The target is an HTH cro/C1-type domain-containing protein from Oscillospiraceae.

Target sequence: MKKEIRIPAYKRIWCKIRYYQQLNDITNETLAKYLNISVRTLSTYDKDAKNLTLGSIDGFLYNTGLSLEQLNTL

Starting nanobody, numbered sequentially along the chain: QVQLVESGGGLVQAGGSLRLACIASGRTSIVNAMAWFRQAPGKEREFVAAIKLRKGTTYYGESVKGRFTISRDNAKNTVYLQMNRLKPEDTAVYFCAAALIVYSLRLPESDADFWGQGTQVTVSS

Backbone model:
Amino acid sequence: MKKEIRIPAYKRIWCKIRYYQQLNDITNETLAKYLNISVRTLSTYDKDAKNLTLGSIDGFLYNTGLSLEQLNTL
Amino acid sequence: QVQLVESGGGLVQAGGSLRLACIASGRTSIVNAMAWFRQAPGKEREFVAAIKLRKGTTYYGESVKGRFTISRDNAKNTVYLQMNRLKPEDTAVYFCAAALIVYSLRLPESDADFWGQGTQVTVSS
Repeated sequence: MKKEIRIPAYKRIWCKIRYYQQLNDITNETLAKYLNISVRTLSTYDKDAKNLTLGSIDGFLYNTGLSLEQLNTL
Repeated sequence: QVQLVESGGGLVQAGGSLRLACIASGRTSIVNAMAWFRQAPGKEREFVAAIKLRKGTTYYGESVKGRFTISRDNAKNTVYLQMNRLKPEDTAVYFCAAALIVYSLRLPESDADFWGQGTQVTVSS
């Protein structure tokens, strides 16, 4: 029996941001700088990323050189 | 945008050594790994070596392991390939490549986002 699970878009994107960080050996300090948030906020988003803004995502894409499509397909 | 320029190629006798350099320019902060590939006439492009720029972790193709050394100088945005005990079989055009995302340190050609123009290395008997 197949089970279909919907993951909120903001959670999916946050997981991909963390995966990018893991793949490329990026520190929490650097990741927070890319997102223009505090290091403490990273932990908050690990629990619930609903407040992750498009502005933070845009900053991340700018600083990493990734397109939104590249991030989505990680 | 990132530009890669190779240098250091040339003609060398078998058993000799040569050092290649690849200088990255432009938005170099987005590059997470750099690698060397080579292509001999009539052959497919072959992975030679790669390095993760933040940690310095390296990986080598089997045909060059123990003879070639990849290294980095992040302050100069430069990666080097020291090639020792060169063989005629090492004759090829050597290409520098750079990647935005490092899924595997054995970098597939398709994962490279930026390429240099190549530098010729010729090893005579």

All structures and binding effects here come from computation rather than measurement.

## Variant 1: Asn32

Binder Asn32, in CDR1, hydrogen-bonds to target Tyr20 and Asn24 and rests against the latter. What does Asn32 to Thr do?

Result: It is predicted to weaken binding greatly, and no reliable complex emerges. Threonine is polar too, but its shorter, branched side chain probably cannot reach both partners. The starting design remains the parent sequence, on which each variant is built until one scores above it.

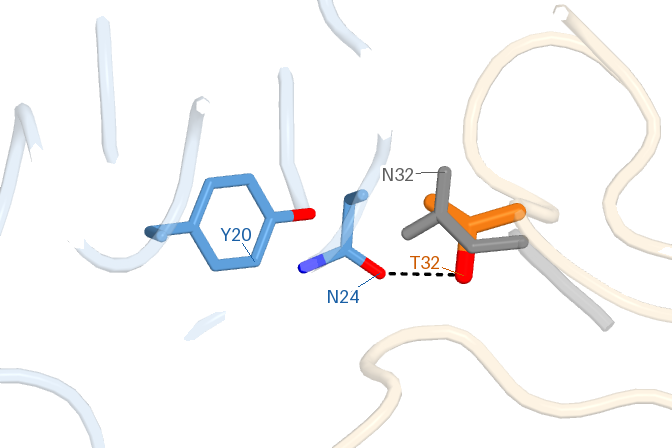
Asn32 to Thr beside target Tyr20 and Asn24, with the old side chain gray, the new one orange and target residues blue. In every panel, a dashed line is a polar contact in that particular model; a bond that most other predictions lack is treated as absent in the text.

## Variant 2: Arg54

Binder Arg54, in CDR2, lies against target Asp25 and Ile26 and hydrogen-bonds to Tyr34 and the Asn24 backbone. How does Arg54 to Met fare?

Result: It scores far below the parent sequence, with no dependable placement on the target. Methionine is long and flexible but lacks arginine's charge and hydrogen-bond donors, suggesting that packing alone is insufficient here.

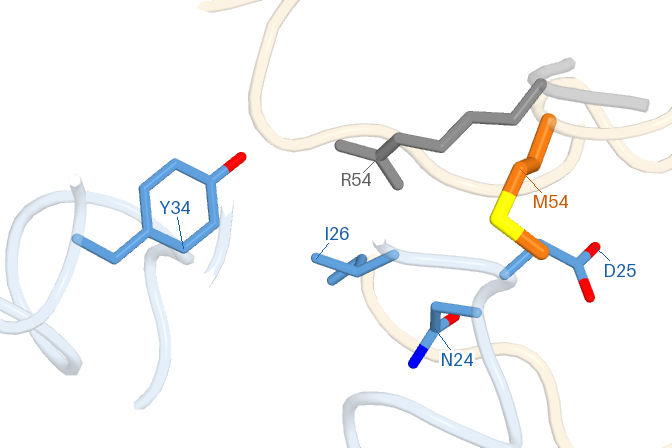
Arg54 to Met, laid onto the parent's pose, with target Asn24, Asp25, Ile26 and Tyr34.

## Variant 3: Arg27 and Arg54

Binder Arg27 hydrogen-bonds to the backbone of target Tyr62, while Arg54 meets target Asn24, Asp25, Ile26 and Tyr34. What follows from Arg27 to Lys with Arg54 to Phe?

Result: The predicted loss is large, and the binding mode is uncertain. Like methionine, phenylalanine cannot replace arginine's hydrogen bonds, though the two substitutions are not separated here.

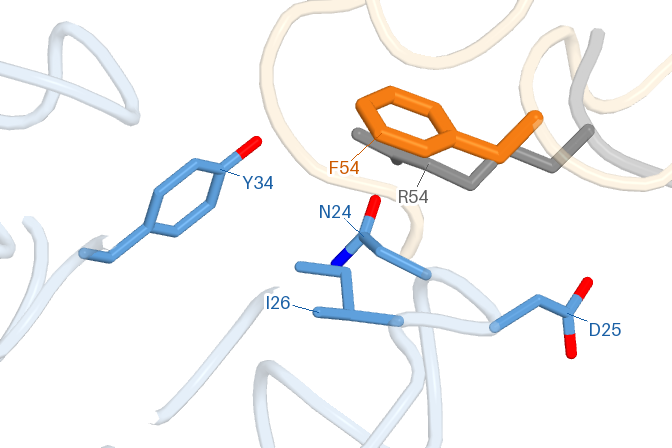
Arg54 to Phe with target Asn24, Asp25, Ile26 and Tyr34.

## Variant 4: Arg27 and Tyr103

Binder Tyr103, in CDR3, sits against target Leu23 and Leu74, and Arg27 bonds to the target's Tyr62 backbone. What about Arg27 to Trp with Tyr103 to His?

Result: The pair comes out far behind in the prediction, leaving no trustworthy contacts. Either the lost charge or a smaller, more polar ring beside the leucines could be responsible.

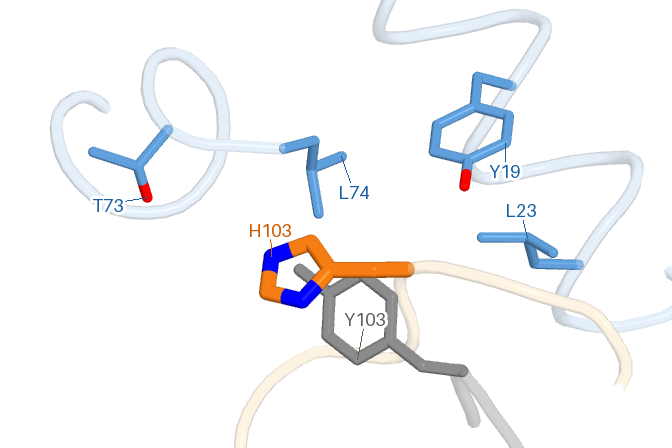
Tyr103 to His with target Tyr19, Leu23, Thr73 and Leu74.

## Variant 5: Four CDR3 positions

Binder Ile101 touches target Tyr20, Leu66 and Leu74, next to the leucine contacts of Tyr103. Binder Leu107 and Ser110 have no lasting partners. How do Ile101 to Phe, Tyr103 to Val, Leu107 to Val and Ser110 to Glu fare together?

Result: They are predicted to be very damaging, and the complex is poorly defined. Enlarging one hydrophobic contact while shrinking its neighbor may spoil the fit, but no single cause is isolated.

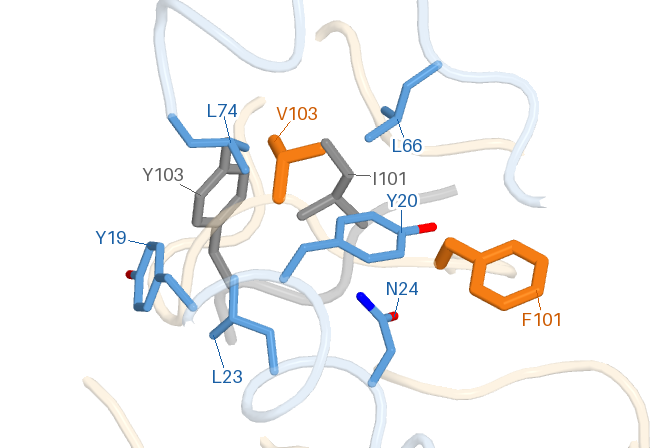
Ile101 to Phe and Tyr103 to Val with target Tyr20, Leu23, Leu66 and Leu74.

## Variant 6: Tyr103

Binder Tyr103 lays its ring against target Leu23 and Leu74. What does Tyr103 to Trp do alone?

Result: The variant scores far below the parent sequence and has no convincing bound structure. Being aromatic appears insufficient, perhaps because the larger indole does not fit where tyrosine does.

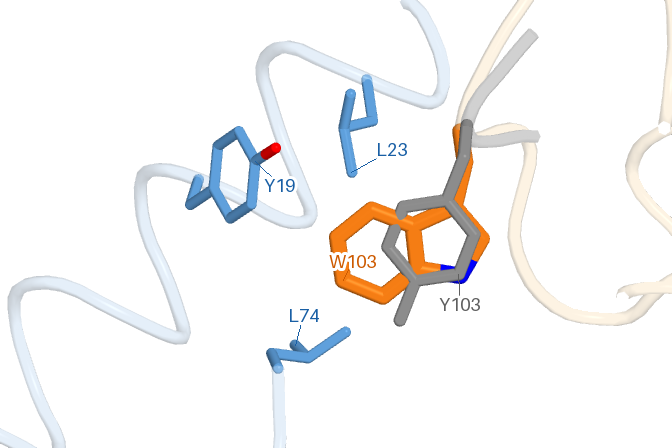
Tyr103 to Trp with target Tyr19, Leu23 and Leu74.

## Variant 7: Ile30, Arg54, Ile101 and Tyr103

Binder Ile30 rests on target Thr64 and Gly65. Arg54 meets the target's Asp25 loop, while Ile101 and Tyr103 cover its hydrophobic patch around Leu74. What comes of Ile30 to Phe, Arg54 to Met, Ile101 to Leu and Tyr103 to Lys?

Result: Binding is predicted to weaken sharply, with no reliable arrangement. Met54 already scores poorly alone, and a charged lysine beside leucines may add to the cost.

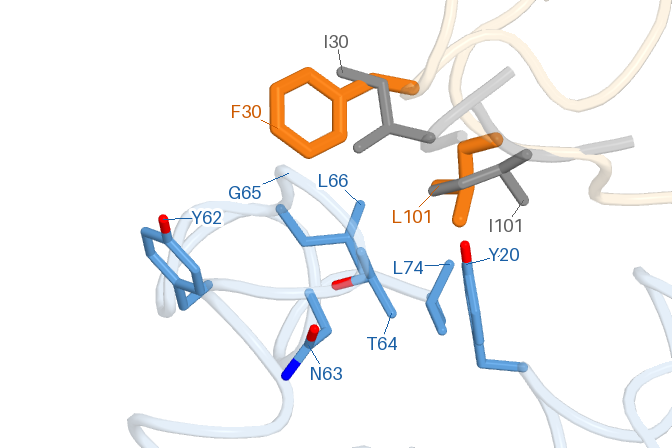
Ile101 to Leu and Ile30 to Phe with target Tyr20, Thr64, Gly65, Leu66 and Leu74.

## Variant 8: Ile30, Asn32, Arg54 and Asp113

Binder Ile30 touches target Thr64 and Gly65, Asn32 and Arg54 make hydrogen bonds around target Asn24, and Asp113 grazes target Gln70. What about Ile30 to Thr, Asn32 to Pro, Arg54 to Glu and Asp113 to Gly?

Result: This set comes out far behind in the prediction, its contacts unresolved. Proline cannot supply asparagine's hydrogen bonds, and glutamate would bring negative charge toward target Asp25. Both plausibly contribute.

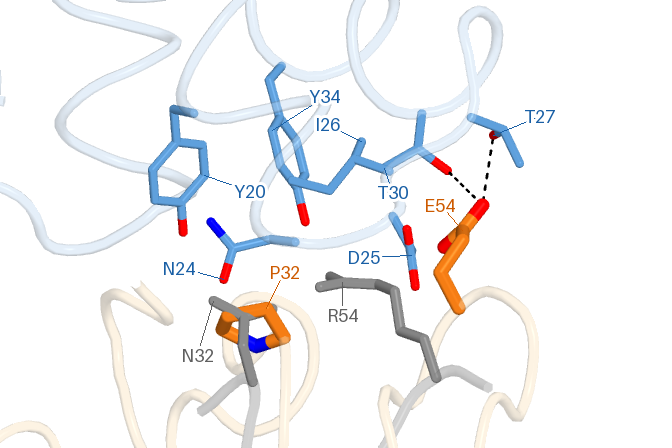
Arg54 to Glu and Asn32 to Pro with target Tyr20, Asn24, Asp25, Ile26 and Tyr34.

## Variant 9: Arg27

Binder Arg27 hydrogen-bonds to the backbone of target Tyr62. How does Arg27 to Thr fare on its own?

Result: It brings a large predicted loss, and the binder cannot be placed with confidence. Threonine is uncharged and probably too short to reach that backbone.

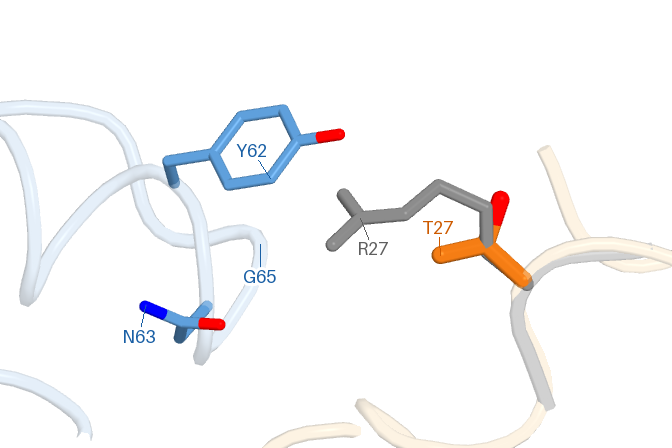
Arg27 to Thr, laid onto the parent's pose, with target Tyr62, Asn63 and Gly65.

## Variant 10: Asn32

Binder Asn32 makes hydrogen bonds with target Tyr20 and Asn24. What does Asn32 to Leu do?

Result: It is predicted to be highly damaging, with no clear binding mode. Leucine is close to asparagine in size but nonpolar. Together with threonine's result, this suggests that the amide itself matters.

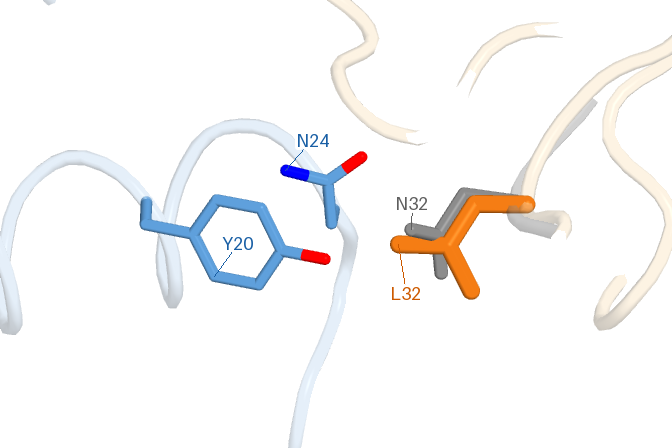
Asn32 to Leu with target Tyr20 and Asn24.

## Variant 11: Leu100

Binder Leu100, in CDR3, leans on target Leu66. What follows from Leu100 to His?

Result: The variant scores far below the parent sequence and yields no dependable structure. Histidine may give up hydrophobic contact without reaching a useful polar partner.

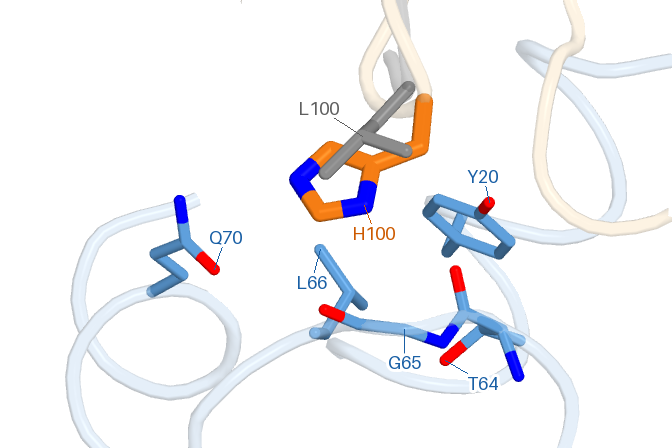
Leu100 to His with target Tyr20, Thr64, Gly65, Leu66 and Gln70.

## Variant 12: Ile101

Binder Ile101 sits among target Tyr20, Leu66 and Leu74. How does Ile101 to Val fare?

Result: It comes out ahead in the prediction and becomes the parent sequence. Val101 still touches target Tyr20 and Leu74 but no longer Leu66. A lost contact does not explain a gain, though the smaller branched side chain may let the loop settle more comfortably.

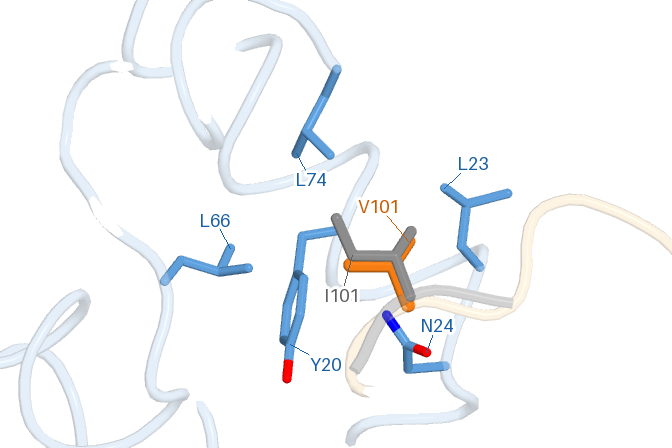
Ile101 to Val with target Tyr20, Leu66 and Leu74.

## Variant 13: Ala33 and Leu100

Binder Ala33, in CDR1, has no consistent target contact, and Leu100 touches target Leu66. What comes of Ala33 to Leu with Leu100 to Arg?

Result: The pair is predicted to strengthen binding, and both substitutions enter the parent sequence. Arg100 hydrogen-bonds to target Gln70 and the Gly65 backbone, while Leu33 still has no regular partner. Arginine's reach and donors plausibly offer what histidine's cannot, although Leu33 could help indirectly.

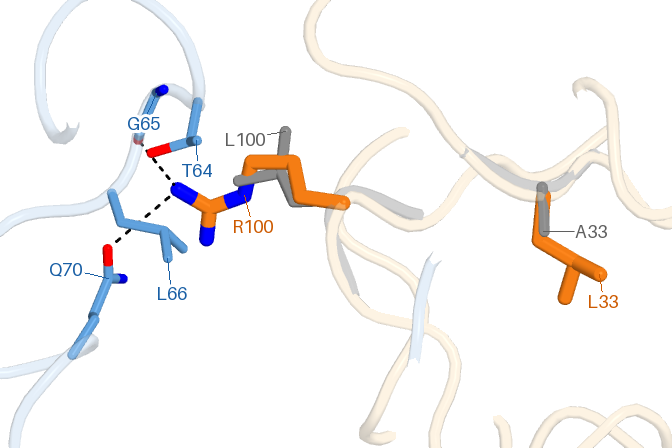
Leu100 to Arg and Ala33 to Leu with target Thr64, Gly65, Leu66 and Gln70.

## Variant 14: Val102 and Ser110

Binder Val102 hydrogen-bonds through its backbone to target Asn24, and Ser110 makes no lasting contact. What about Val102 to Ala with Ser110 to Glu?

Result: The pair is predicted to be tolerated, scoring about level with the parent sequence, and is not kept. Ala102 retains the backbone bond, which probably needs little from the side chain. Elsewhere, binder Lys55 loses its salt bridge to target Asp25.

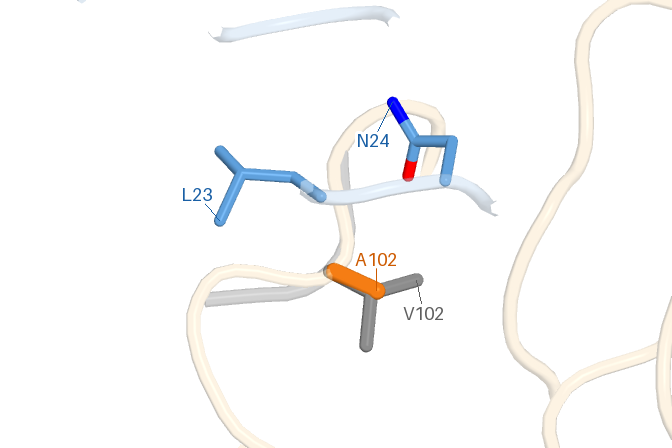
Val102 to Ala with target Leu23 and Asn24.

## Variant 15: Arg27, Ser29, Val102 and Asp111

Binder Arg27 bonds to the target's Tyr62 backbone, Ser29 brushes target Tyr34, Val102 bonds to target Asn24, and Asp111 has no regular partner. How do Arg27 to Lys, Ser29 to Thr, Val102 to Ala and Asp111 to Arg fare?

Result: They give a predicted gain, and all four join the parent sequence. Lys27 keeps the backbone bond and also lies against target Tyr62. Contacts at the other three positions are unchanged, and binder Lys55 again loses its salt bridge. Lysine's added packing may help, but the credit belongs to the set.

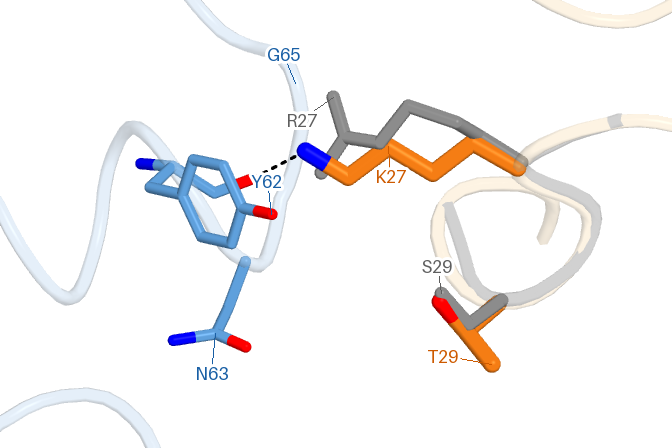
Arg27 to Lys and Ser29 to Thr with target Tyr62, Asn63 and Gly65.

## Variant 16: Lys27, Arg100, Ala102 and Tyr103

Binder Lys27 engages target Tyr62, Arg100 bonds to target Gly65 and Gln70, Ala102 bonds to target Asn24, and Tyr103 covers target Leu23 and Leu74. What follows from Lys27 to Arg, Arg100 to Asn, Ala102 to Val and Tyr103 to Val?

Result: The variant scores far below the parent sequence and is dropped. Arg27 and Val102 keep their hydrogen bonds, but the packing against target Tyr62 goes. Asn100 instead bonds to the target's Thr64 backbone and to Tyr20, which it also lies against, and binder Arg54 regains its bond to the target's Asn24 backbone. Val103 only grazes target Leu23. Since Arg27 and Val102 occur in earlier parents, the substitutions at 100 and 103 are the likelier causes.

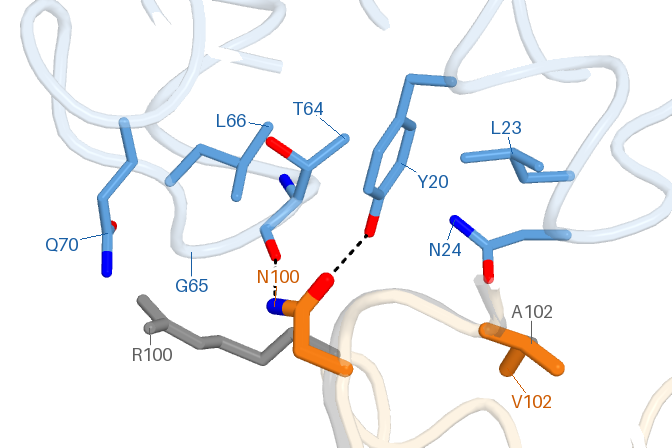
Arg100 to Asn and Ala102 to Val with target Tyr20, Asn24, Thr64, Gly65 and Gln70.

## What the predictions favor

The best design is variant 15, which comes out far ahead of the start in the prediction and has a confidently modelled interface. It carries Arg27 to Lys, Ser29 to Thr, Ala33 to Leu, Leu100 to Arg, Ile101 to Val, Val102 to Ala and Asp111 to Arg.

Final sequence: QVQLVESGGGLVQAGGSLRLACIASGKTTIVNLMAWFRQAPGKEREFVAAIKLRKGTTYYGESVKGRFTISRDNAKNTVYLQMNRLKPEDTAVYFCAAARVAYSLRLPESRADFWGQGTQVTVSS

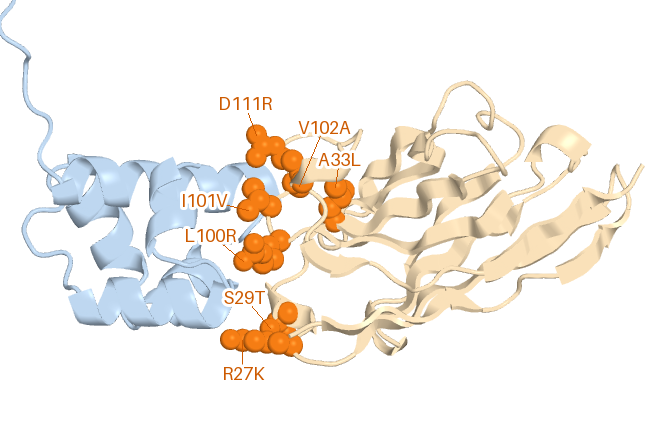
The final complex, with the target pale blue, the binder pale orange and side chains that differ from the start as orange spheres.

Around target Tyr20, Asn24 and Asp25, the predictions favor specific polar groups: an amide at binder position 32 and an arginine at 54 that reaches target Tyr34. Binder Lys52, never varied, supplies a salt bridge to target Asp25, while the one from Lys55 appears dispensable.

Along target Tyr62 to Gln70, they favor long, positive hydrogen-bond donors: lysine or arginine at binder position 27 and, in the company of Leu33, arginine at 100. Binder Ile30 adds packing on target Thr64 and Gly65.

On the hydrophobic patch of target Tyr20, Leu23 and Leu74, they favor a compact valine at binder position 101 and tyrosine at 103. Position 102 acts through its backbone and accepts alanine or valine.

The clearest things to avoid in the binder, each predicted to be very damaging alone, are threonine at 27, threonine or leucine at 32, methionine at 54, histidine at 100 and tryptophan at 103.